The target is a ferroxidase from the alga Diacronema lutheri, or possibly one domain of that protein.

Target sequence: MLLARLTSHAVRAPRGAGRARLLAAGSTGADGTSAGELEMHKYHAVANRTLESLQERMEAMIDEGDDDGSDVDFSGDVLNLTLSGHGTFVLNKQAPNKQIWLSSPVSGPQRYDLDVGCLDWLNTRDGAPLGAVLSRDIAQLTKREVRFDVRQAVEDAWRS

The site is a face of β-strands and the loops around them. The starting binder is a 63-residue miniprotein that lays two helices across it.

Starting binder: PESLEEVFEEFLRGQLKQVRAIIRQWEDNPGESREKMIRWLREDLSDFVEDFEEYLEKYLEAA

A model of the two together, with the target as the first chain:
């Protein structure tokens, strides 16, 4: 399906509304996806593919930059990106609420819901896409422009 | 279908990972503002409470 149909995902929960609205709004599944619930096996498939995609991009970034002190480690459900001299990004799966959690040395702790309407991970506070936040924060630290758009990985895993 | 206790333990494990990341950032950057670290810890704790409250509400509704 064309990405143009995802423009409705721009409707974000207001900052003061909290994250519960995104999970409750999961009722957009017209085909009988239970009210606001993403199946656990689908969550794991999408979240795993997302973190694997991020790992690949991060490894490529470090290799290209010749960063001797930088490292990427994906073990269990946790992806760590250590940028020498700048800090560590930590992403982990949080299965009970079907989220990905981020700790950024730039913007702090954040939590992301999978939006089934636009097939992307969106920040629970302001709706910002996970990939955009990573690109922004990494550019702030390193001055490098690296894209971390995970939509294709999410879409591929979702449709599998 | 996990018990409520098992789910709460998993929330705590996730919370611990977030707190460890925040503390690691502060230890690796000793010039970091103490106020910033405290604010991040407070924000993360607030998120934790909201996440667990939301889960608990759904759990009780399904029971």
């Amino acid at each position: 399906m064309l990405l143009a149909r995802l423009t409705s995902h721009a409707v974000r929960a207001p900052r003061g509304a909290g994250r519960a609205r995104l999970l409750a709004a999961g009722s957009t599944g017209a085909d009988g996806t239970s009210a606001g619930e993403l199946e656990m096996h689908k969550y794991h498939a999408v979240a795993n593919r997302t973190l694997e995609s991020l790992q690949e991009r991060m490894e490529a970034m470090i290799d290209e930059g010749d960063d001797d002190g930088s490292d990427v480690d994906f073990s269990g459900d946790v992806l760590n990106l250590t940028l020498s001299g700048h800090g560590t990004f930590v992403l982990n799966k949080q299965a009970p609420n079907k989220q990905i959690w981020l700790s950024s040395p730039v913007s702090g702790p954040q939590r992301y819901d999978l939006d089934v309407g636009c097939l992307d991970w969106l920040n629970t506070r302001d709706g910002a896409p996970l990939g955009a936040v990573l690109s922004r924060d990494i550019a702030q630290l390193t001055k490098r422009e690296v894209r971390f758009d995970v939509r294709q990985a999410v879409e591929d895993a979702w449709r599998s | 279908p996990e018990s409520l206790e098992e789910v709460f333990e998993e929330f705590l494990r996730g919370q611990l990972k977030q707190v460890r990341a925040i503390i690691r950032q502060w230890e690796d950057n000793p010039g970091e503002s103490r106020e910033k670290m405290i604010r991040w810890l407070r924000e993360d704790l607030s998120d934790f409470v909201e996440d667990f409250e939301e889960y608990l509400e759904k759990y009780l509704e399904a029971a």

The first helix runs from the target's Pro96, past Val78, Val90 and Trp101, to Pro105. The second covers the target loop from Pro105 to Pro109 and presents acidic side chains to nearby arginines, including Arg111 and Arg125. All structures and outcomes here are computed, and none has been checked by experiment. Each design makes a single swap in the incumbent, the best binder so far, and is compared with it.

## Design 1: Gln25 to Asn

Gln25, late in the binder's first helix, rests against the target's Pro105. Shortening it to Asn is predicted to be beneficial, and this design becomes the incumbent.

Asn25 still touches Pro105, but also packs against the target's Thr88 and hydrogen-bonds to its backbone. Binder Gln18 trades a bond to target Leu102 for one to Asn92, while binder Glu10 and Gln15 lose hydrogen bonds. The shorter side chain probably holds its amide at a better distance from the strand.

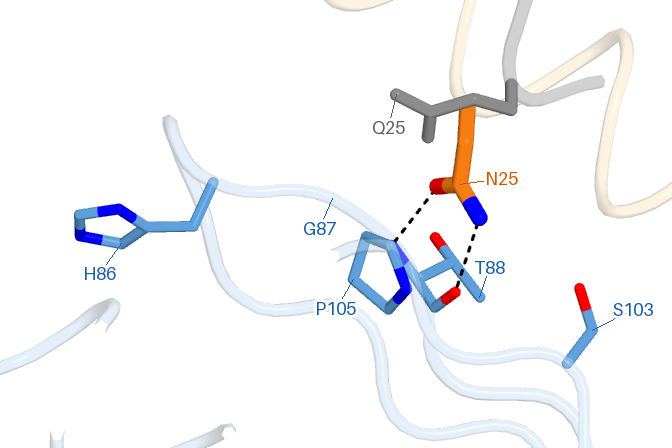
Gln25 to Asn near the target's Thr88 and Pro105, with the old side chain in gray, the new one in orange and target residues in blue. Throughout, dashed lines are the polar contacts of just the one model drawn; the text counts only contacts that most of the models share.

## Design 2: Glu50 to Ser

In the binder's second helix, Glu50 lies against the target's Arg15. The swap to Ser is predicted to be neutral, so the incumbent stays.

Ser50 makes no lasting contact, and binder Gln18 loses its bond to target Asn92. The glutamate's contact appears dispensable at this stage.

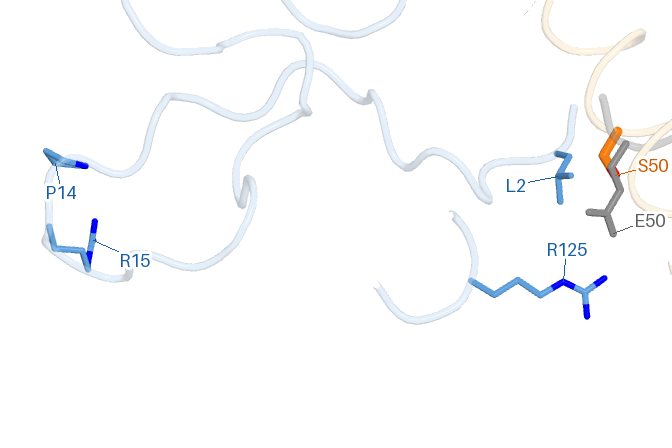
Glu50 to Ser, with the target's Arg15 and Arg125.

## Design 3: Trp40 to Phe

Trp40 of the second helix spreads over the target loop from Pro105 to Pro109. With Phe in its place the modelled interaction gets stronger, and the swap is carried forward.

The smaller ring covers only Ser107, Gly108 and Pro109. Binder Lys36 now hydrogen-bonds to the backbone of target Pro105, and binder Glu43 and Asp51 gain bonds to target Arg12 and Asn97, although binder Ile22 leaves Pro109. Phe may let the helix settle better while keeping a flat face on the loop.

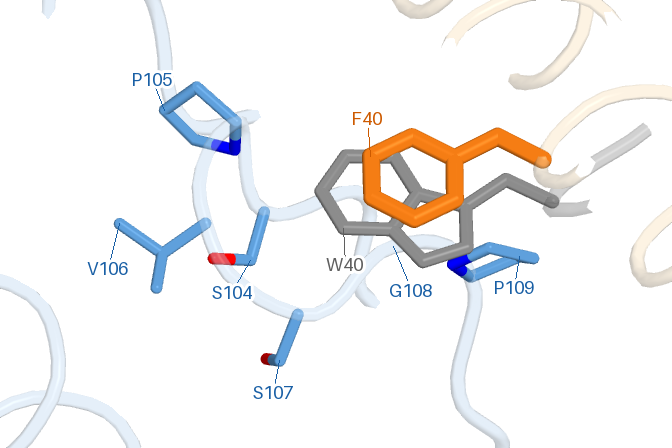
Trp40 to Phe beside the target loop from Ser104 to Pro109.

## Design 4: Phe11 to Leu

Early in the first helix, the binder's Phe11 packs against the target's Pro96 and Asn97. A Leu here ranks about level with the incumbent and is not kept.

Leu11 retains Pro96 and exchanges Asn97 for packing and a hydrogen bond with Gln94. An aliphatic side chain seems to cover the proline about as well as a ring does.

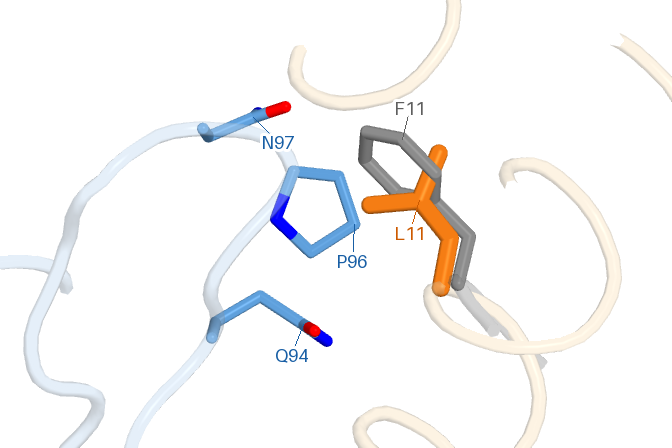
Phe11 to Leu, with the target's Gln94, Pro96 and Asn97.

## Design 5: Tyr55 to His

Tyr55 reaches the same target Pro96 from the binder's second helix. Changing it to His is computed to be unfavorable.

His55 only grazes Pro96 and Asn97. Binder Val7 also comes off the proline, and binder Glu43 and Asp47 lose their links to target Arg12. The smaller, more polar ring probably leaves the nonpolar cover around Pro96 incomplete.

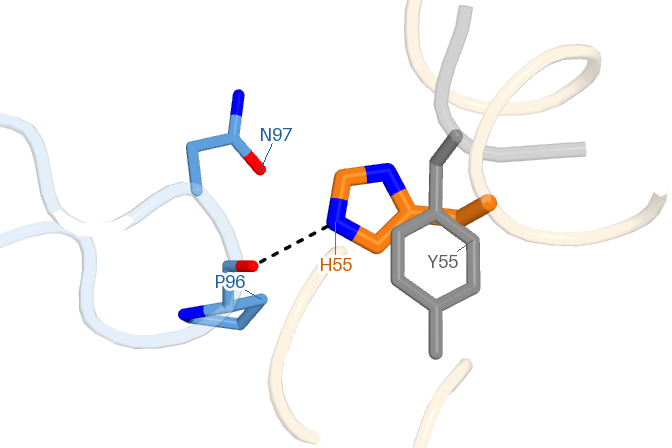
Tyr55 to His beside the target's Pro96 and Asn97.

## Design 6: Phe11 to Tyr

This swap adds a hydroxyl to the binder ring that lies on the target's Pro96 and Asn97. Predicted binding is weaker.

Tyr11 keeps both neighbors, reaches Gln94 and hydrogen-bonds to Asn97. However, binder Val7 loses Pro96, and bonds to the target's Arg12 and Arg15 disappear. Since Leu is tolerated here, the hydroxyl's added length or polarity may be displacing the binder. A new hydrogen bond need not be a net gain.

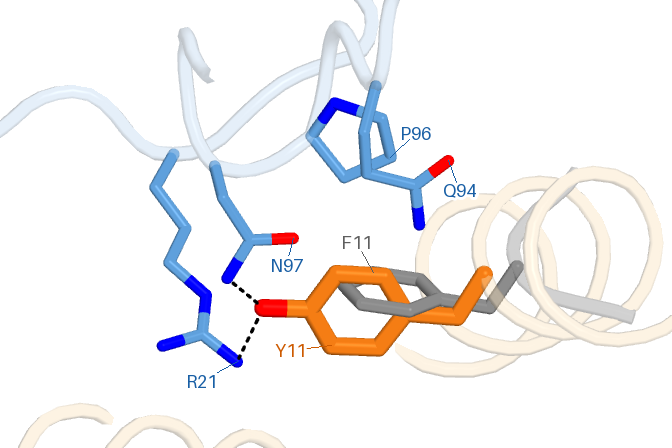
Phe11 to Tyr, with the target's Gln94, Pro96 and Asn97.

## Design 7: Phe40 to Lys

The incumbent's Phe40 covers the target's Ser107, Gly108 and Pro109. The design with Lys at this position ranks lower.

Lys40 touches Gly108 and Pro109 and takes over the bond to the Pro105 backbone from binder Lys36. Binder Ile22 regains Pro109, but binder Asn25 stops packing on target Thr88. A flexible, charged chain is probably a poor substitute for a flat ring on this loop.

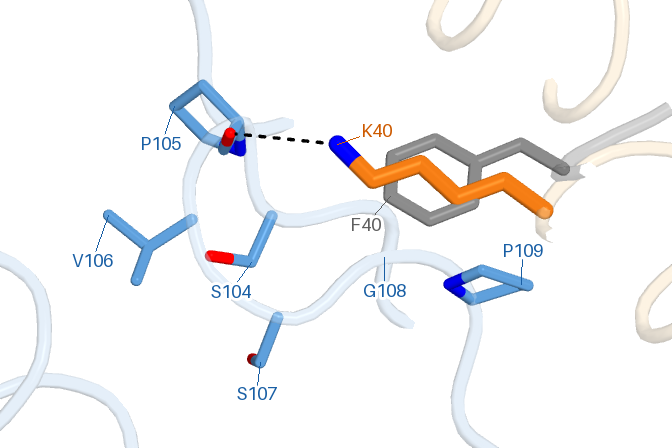
Phe40 to Lys against the target's Pro105, Gly108 and Pro109.

## Design 8: Lys58 to Tyr

Lys58, toward the end of the binder's second helix, has no persistent contact with the target. Replacing it with Tyr is predicted to be strongly deleterious.

Tyr58 packs against the target's Ala20, Arg21 and Ala24, while binder Val7 loses target Pro96 and binder Glu43 loses target Arg12. The ring may draw the target's N-terminal segment into an arrangement that suits the rest of the interface less well, though the contacts hardly explain so large a drop.

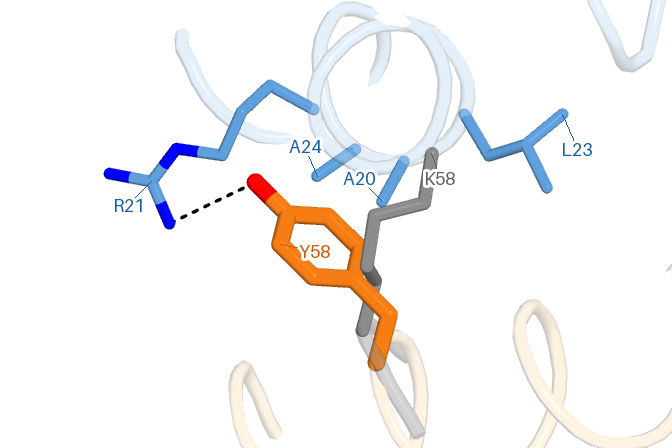
Lys58 to Tyr near the target's Ala20, Arg21 and Ala24, with the old binder laid onto the new pose.

## Design 9: Glu54 to Tyr

One helical turn earlier, the binder's Glu54 forms salt bridges with the target's Arg15 and Arg21. With Tyr here, the modelled interaction gets weaker.

Tyr54 merely packs on the target's Ala20. Binder Asp47 also loses target Arg15, and binder Glu43 its bond to Arg12. The acid likely helps hold this arginine-rich segment along the helix, which an uncharged ring does less well.

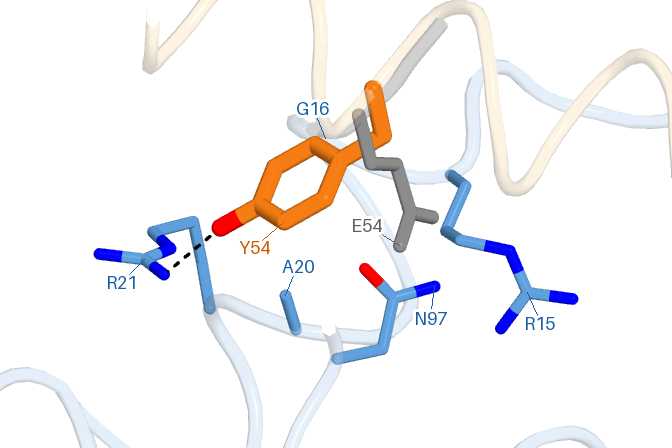
Glu54 to Tyr, with the target's Arg15, Ala20 and Arg21.

## Design 10: Lys17 to Ile

Midway along the first helix, the binder's Lys17 lies against the target's Val78 and Asn92. The swap to Ile is computed to be favorable, and it joins Asn25 and Phe40 in the new incumbent.

Ile17 has the same partners, and farther away binder Asp47 gains a salt bridge to target Arg111. A branched hydrocarbon probably fits the valine better than lysine does, without bringing a charge to a nonpolar patch.

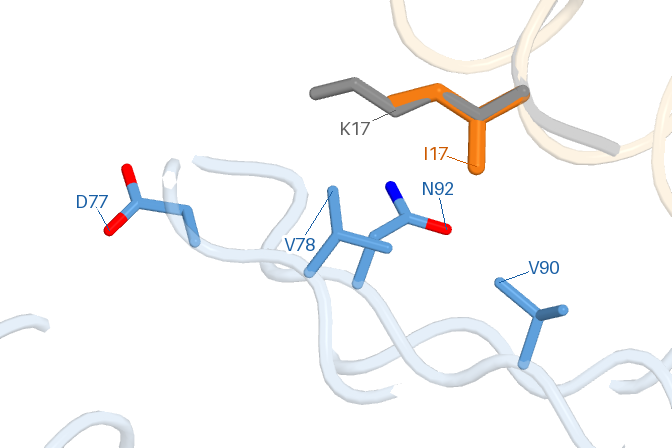
Lys17 to Ile beside the target's Val78, Val90 and Asn92.

## Design 11: Glu54 to Phe

In this incumbent, the binder's Glu54 pairs with the target's Arg15. Substituting Phe makes predicted binding weaker.

Phe54 finds no stable partner. Binder Glu43, Glu50 and Asp51 also lose contacts, with target Arg12, Arg125 and Trp101 respectively. As Tyr fares poorly here too, the missing negative charge is the likeliest common cause.

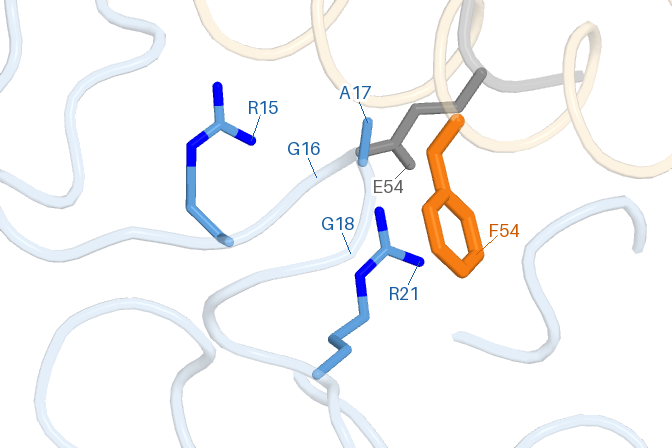
Glu54 to Phe near the target's Arg15 and Arg21.

## Design 12: Phe40 to Leu

Here the binder's ring over the target's Ser107, Gly108 and Pro109 is exchanged for Leu. The change is predicted to be deleterious.

Leu40 reaches Gly108 and Pro109 but not Ser107. Binder Glu43 slips off Pro109, and binder Asp47 and Glu54 lose salt bridges to target Arg111 and Arg15. Taken with Trp and Lys, this suggests that the loop prefers a compact aromatic ring, and that hydrophobicity alone is not enough.

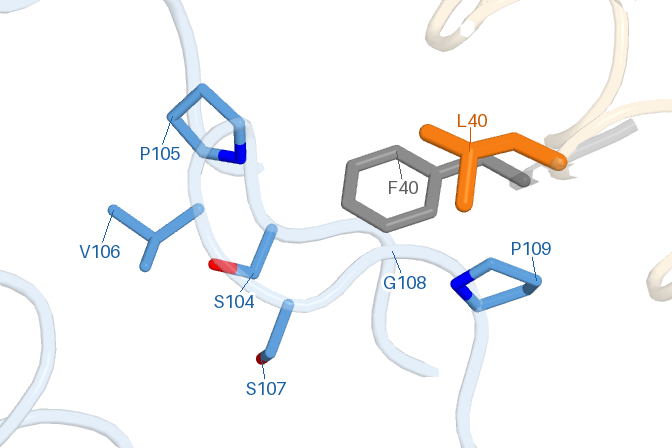
Phe40 to Leu beside the target's Ser107, Gly108 and Pro109.

## Design 13: Asp51 to Asn

Asp51, in the binder's second helix, forms salt bridges with the target's Arg15 and Arg111 and packs on Trp101. Its uncharged counterpart, Asn, ranks lower.

Asn51 turns instead to the target's Asn97 and Gln99, hydrogen-bonding to both. Neighboring binder Asp47 loses its own salt bridges to Arg15 and Arg111. Because Asp and Asn are nearly the same shape, the result points to charge as what holds this cluster together.

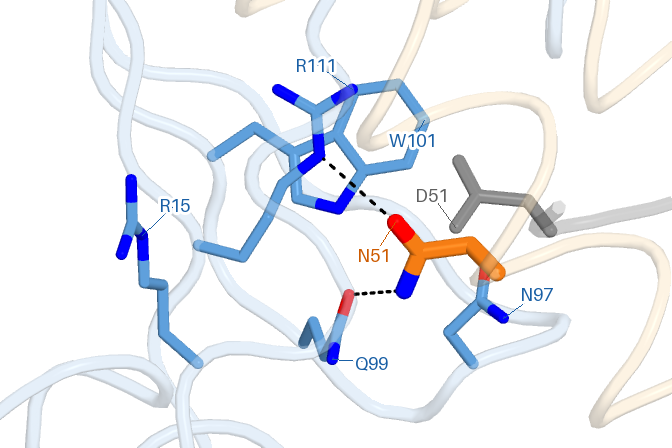
Asp51 to Asn among the target's Arg15, Asn97, Gln99, Trp101 and Arg111.

## Design 14: Ala21 to Glu

The small Ala21 of the binder's first helix sits on the target's Val90. With Glu here, predicted binding is much weaker.

Glu21 touches the target's Thr88, Val90 and Ser103 but forms no salt bridge, and binder Asp47 and Glu54 lose theirs to target Arg111 and Arg15. Confining a carboxylate against the strands without a compensating charge is probably costly, as it must give up water.

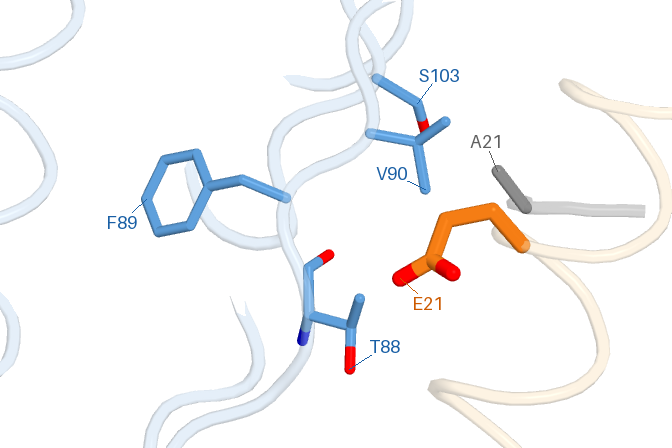
Ala21 to Glu over the target's Thr88, Val90 and Ser103.

## Design 15: Phe48 to Leu

Phe48 of the binder's second helix only brushes the target's Arg111. The swap to Leu is computed to be unfavorable.

Leu48 has no regular target contact, and nothing else changes notably, so the contacts do not explain the result. The ring may help support the binder's own helices.

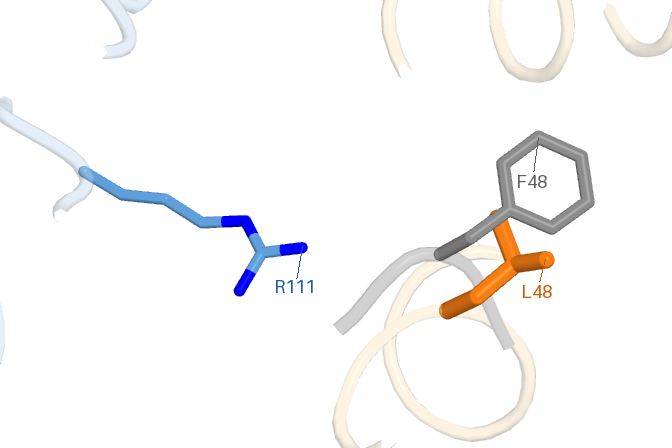
Phe48 to Leu near the target's Arg111.

## Design 16: Asn29 to Met

In the loop between the binder's helices, Asn29 lightly touches the target's Gly85, His86 and Gly87. Met is predicted to be neutral here and is not adopted.

Met29 packs on the target's His86, Gly87 and Pro105, and binder Arg42 picks up target Leu6. Extra contact at this rim apparently adds little, perhaps because it remains exposed to solvent.

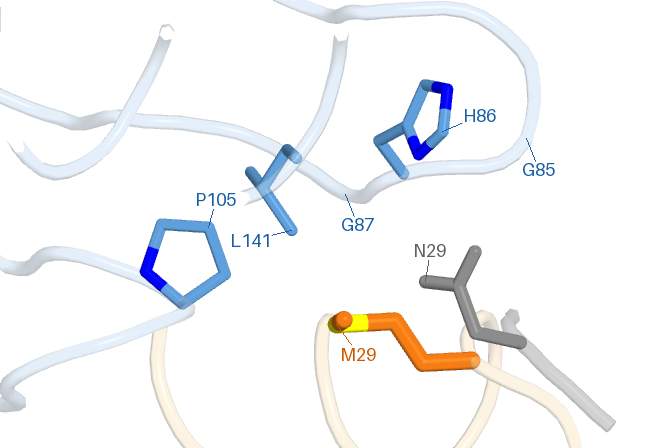
Asn29 to Met, with the target's His86, Gly87 and Pro105.

## Design 17: Gly14 to Met

Gly14, in the binder's first helix, makes only glancing contact with the target's Asn92, Gln94 and Trp101. Introducing Met leaves the modelled interaction about as strong as before, and the incumbent stands.

Met14 packs against all of these, and binder Phe11 reaches Gln94, but binder Ile17 loses Asn92. There is room for a side chain, though what it gains may be offset by crowding its neighbor.

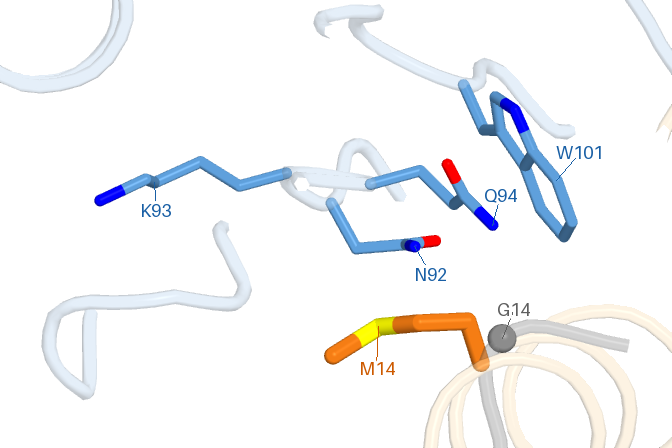
Gly14 to Met beside the target's Asn92, Gln94 and Trp101.

## Design 18: Ala21 to Arg

The binder's alanine on the target's Val90 is now replaced by a long, basic side chain. The design ranks about the same as the incumbent, which keeps Ala.

Arg21 of the binder packs on the target's Thr88 and Val90 with no notable losses elsewhere. Size alone therefore seems not to explain the Glu result. Arginine may lay its hydrocarbon stem on the strands while carrying its charge out toward water.

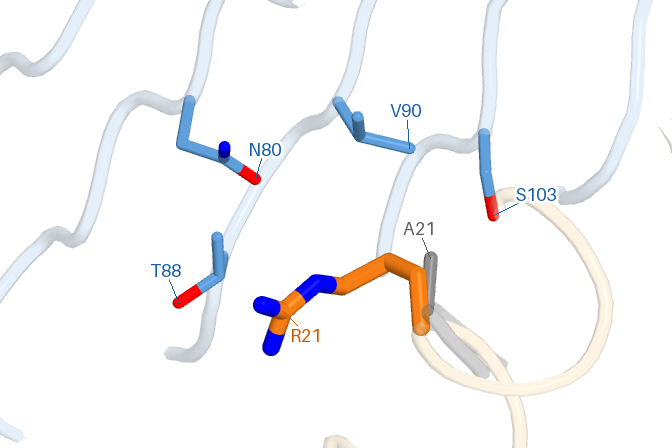
Ala21 to Arg over the target's Thr88 and Val90.

## What the target wants

The best design overall is design 10, which combines Gln25 to Asn, Trp40 to Phe and Lys17 to Ile. It ranks far above the starting binder, and its interface is predicted with confidence.

Final binder: PESLEEVFEEFLRGQLIQVRAIIRNWEDNPGESREKMIRFLREDLSDFVEDFEEYLEKYLEAA

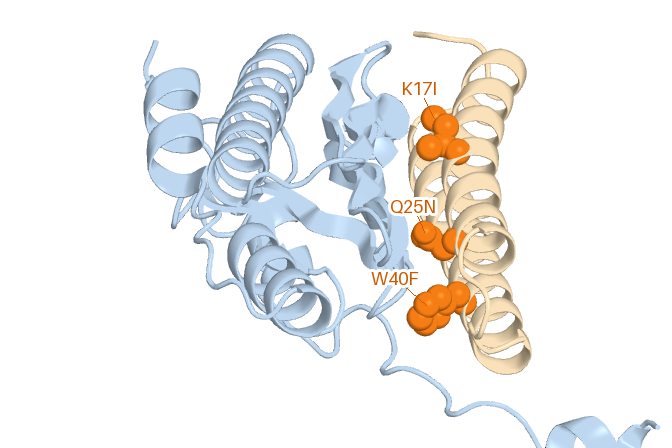
The whole final complex, with the target in pale blue, the binder in pale orange and the side chains that differ from the start as orange spheres.

Along the binder's first helix, the predictions favor side chains that match the strand surface: Ile17 against the target's Val78, Ala21 or a tolerated Arg over Val90, and the short amide of Asn25 at the Thr88 backbone. Binder Gln18 accompanies them, contacting target Asn92 and Trp101. The target's Pro96 is best covered by largely nonpolar groups, with Phe or Leu at binder position 11, alongside Val7 and Tyr55.

On the second helix, the predictions favor Phe40 over Trp, Leu or Lys for the target's Ser107 to Pro109 loop, and they favor keeping Phe48. An acidic stripe faces the target's Arg12, Arg15, Arg111 and Arg125. Within it, swaps support the need for the binder's Asp51 and Glu54, while Glu43, Asp44 and Asp47 make contacts but are untested, and Glu50 appears replaceable.

The predictions argue against neutralizing binder positions 51 or 54, placing Glu at 21, putting Tyr at 11 or 58, and shrinking Tyr55 to His. Added bulk at 14 or 29 brings no computed gain. What they reward is the right size and chemistry at positions that already touch the target.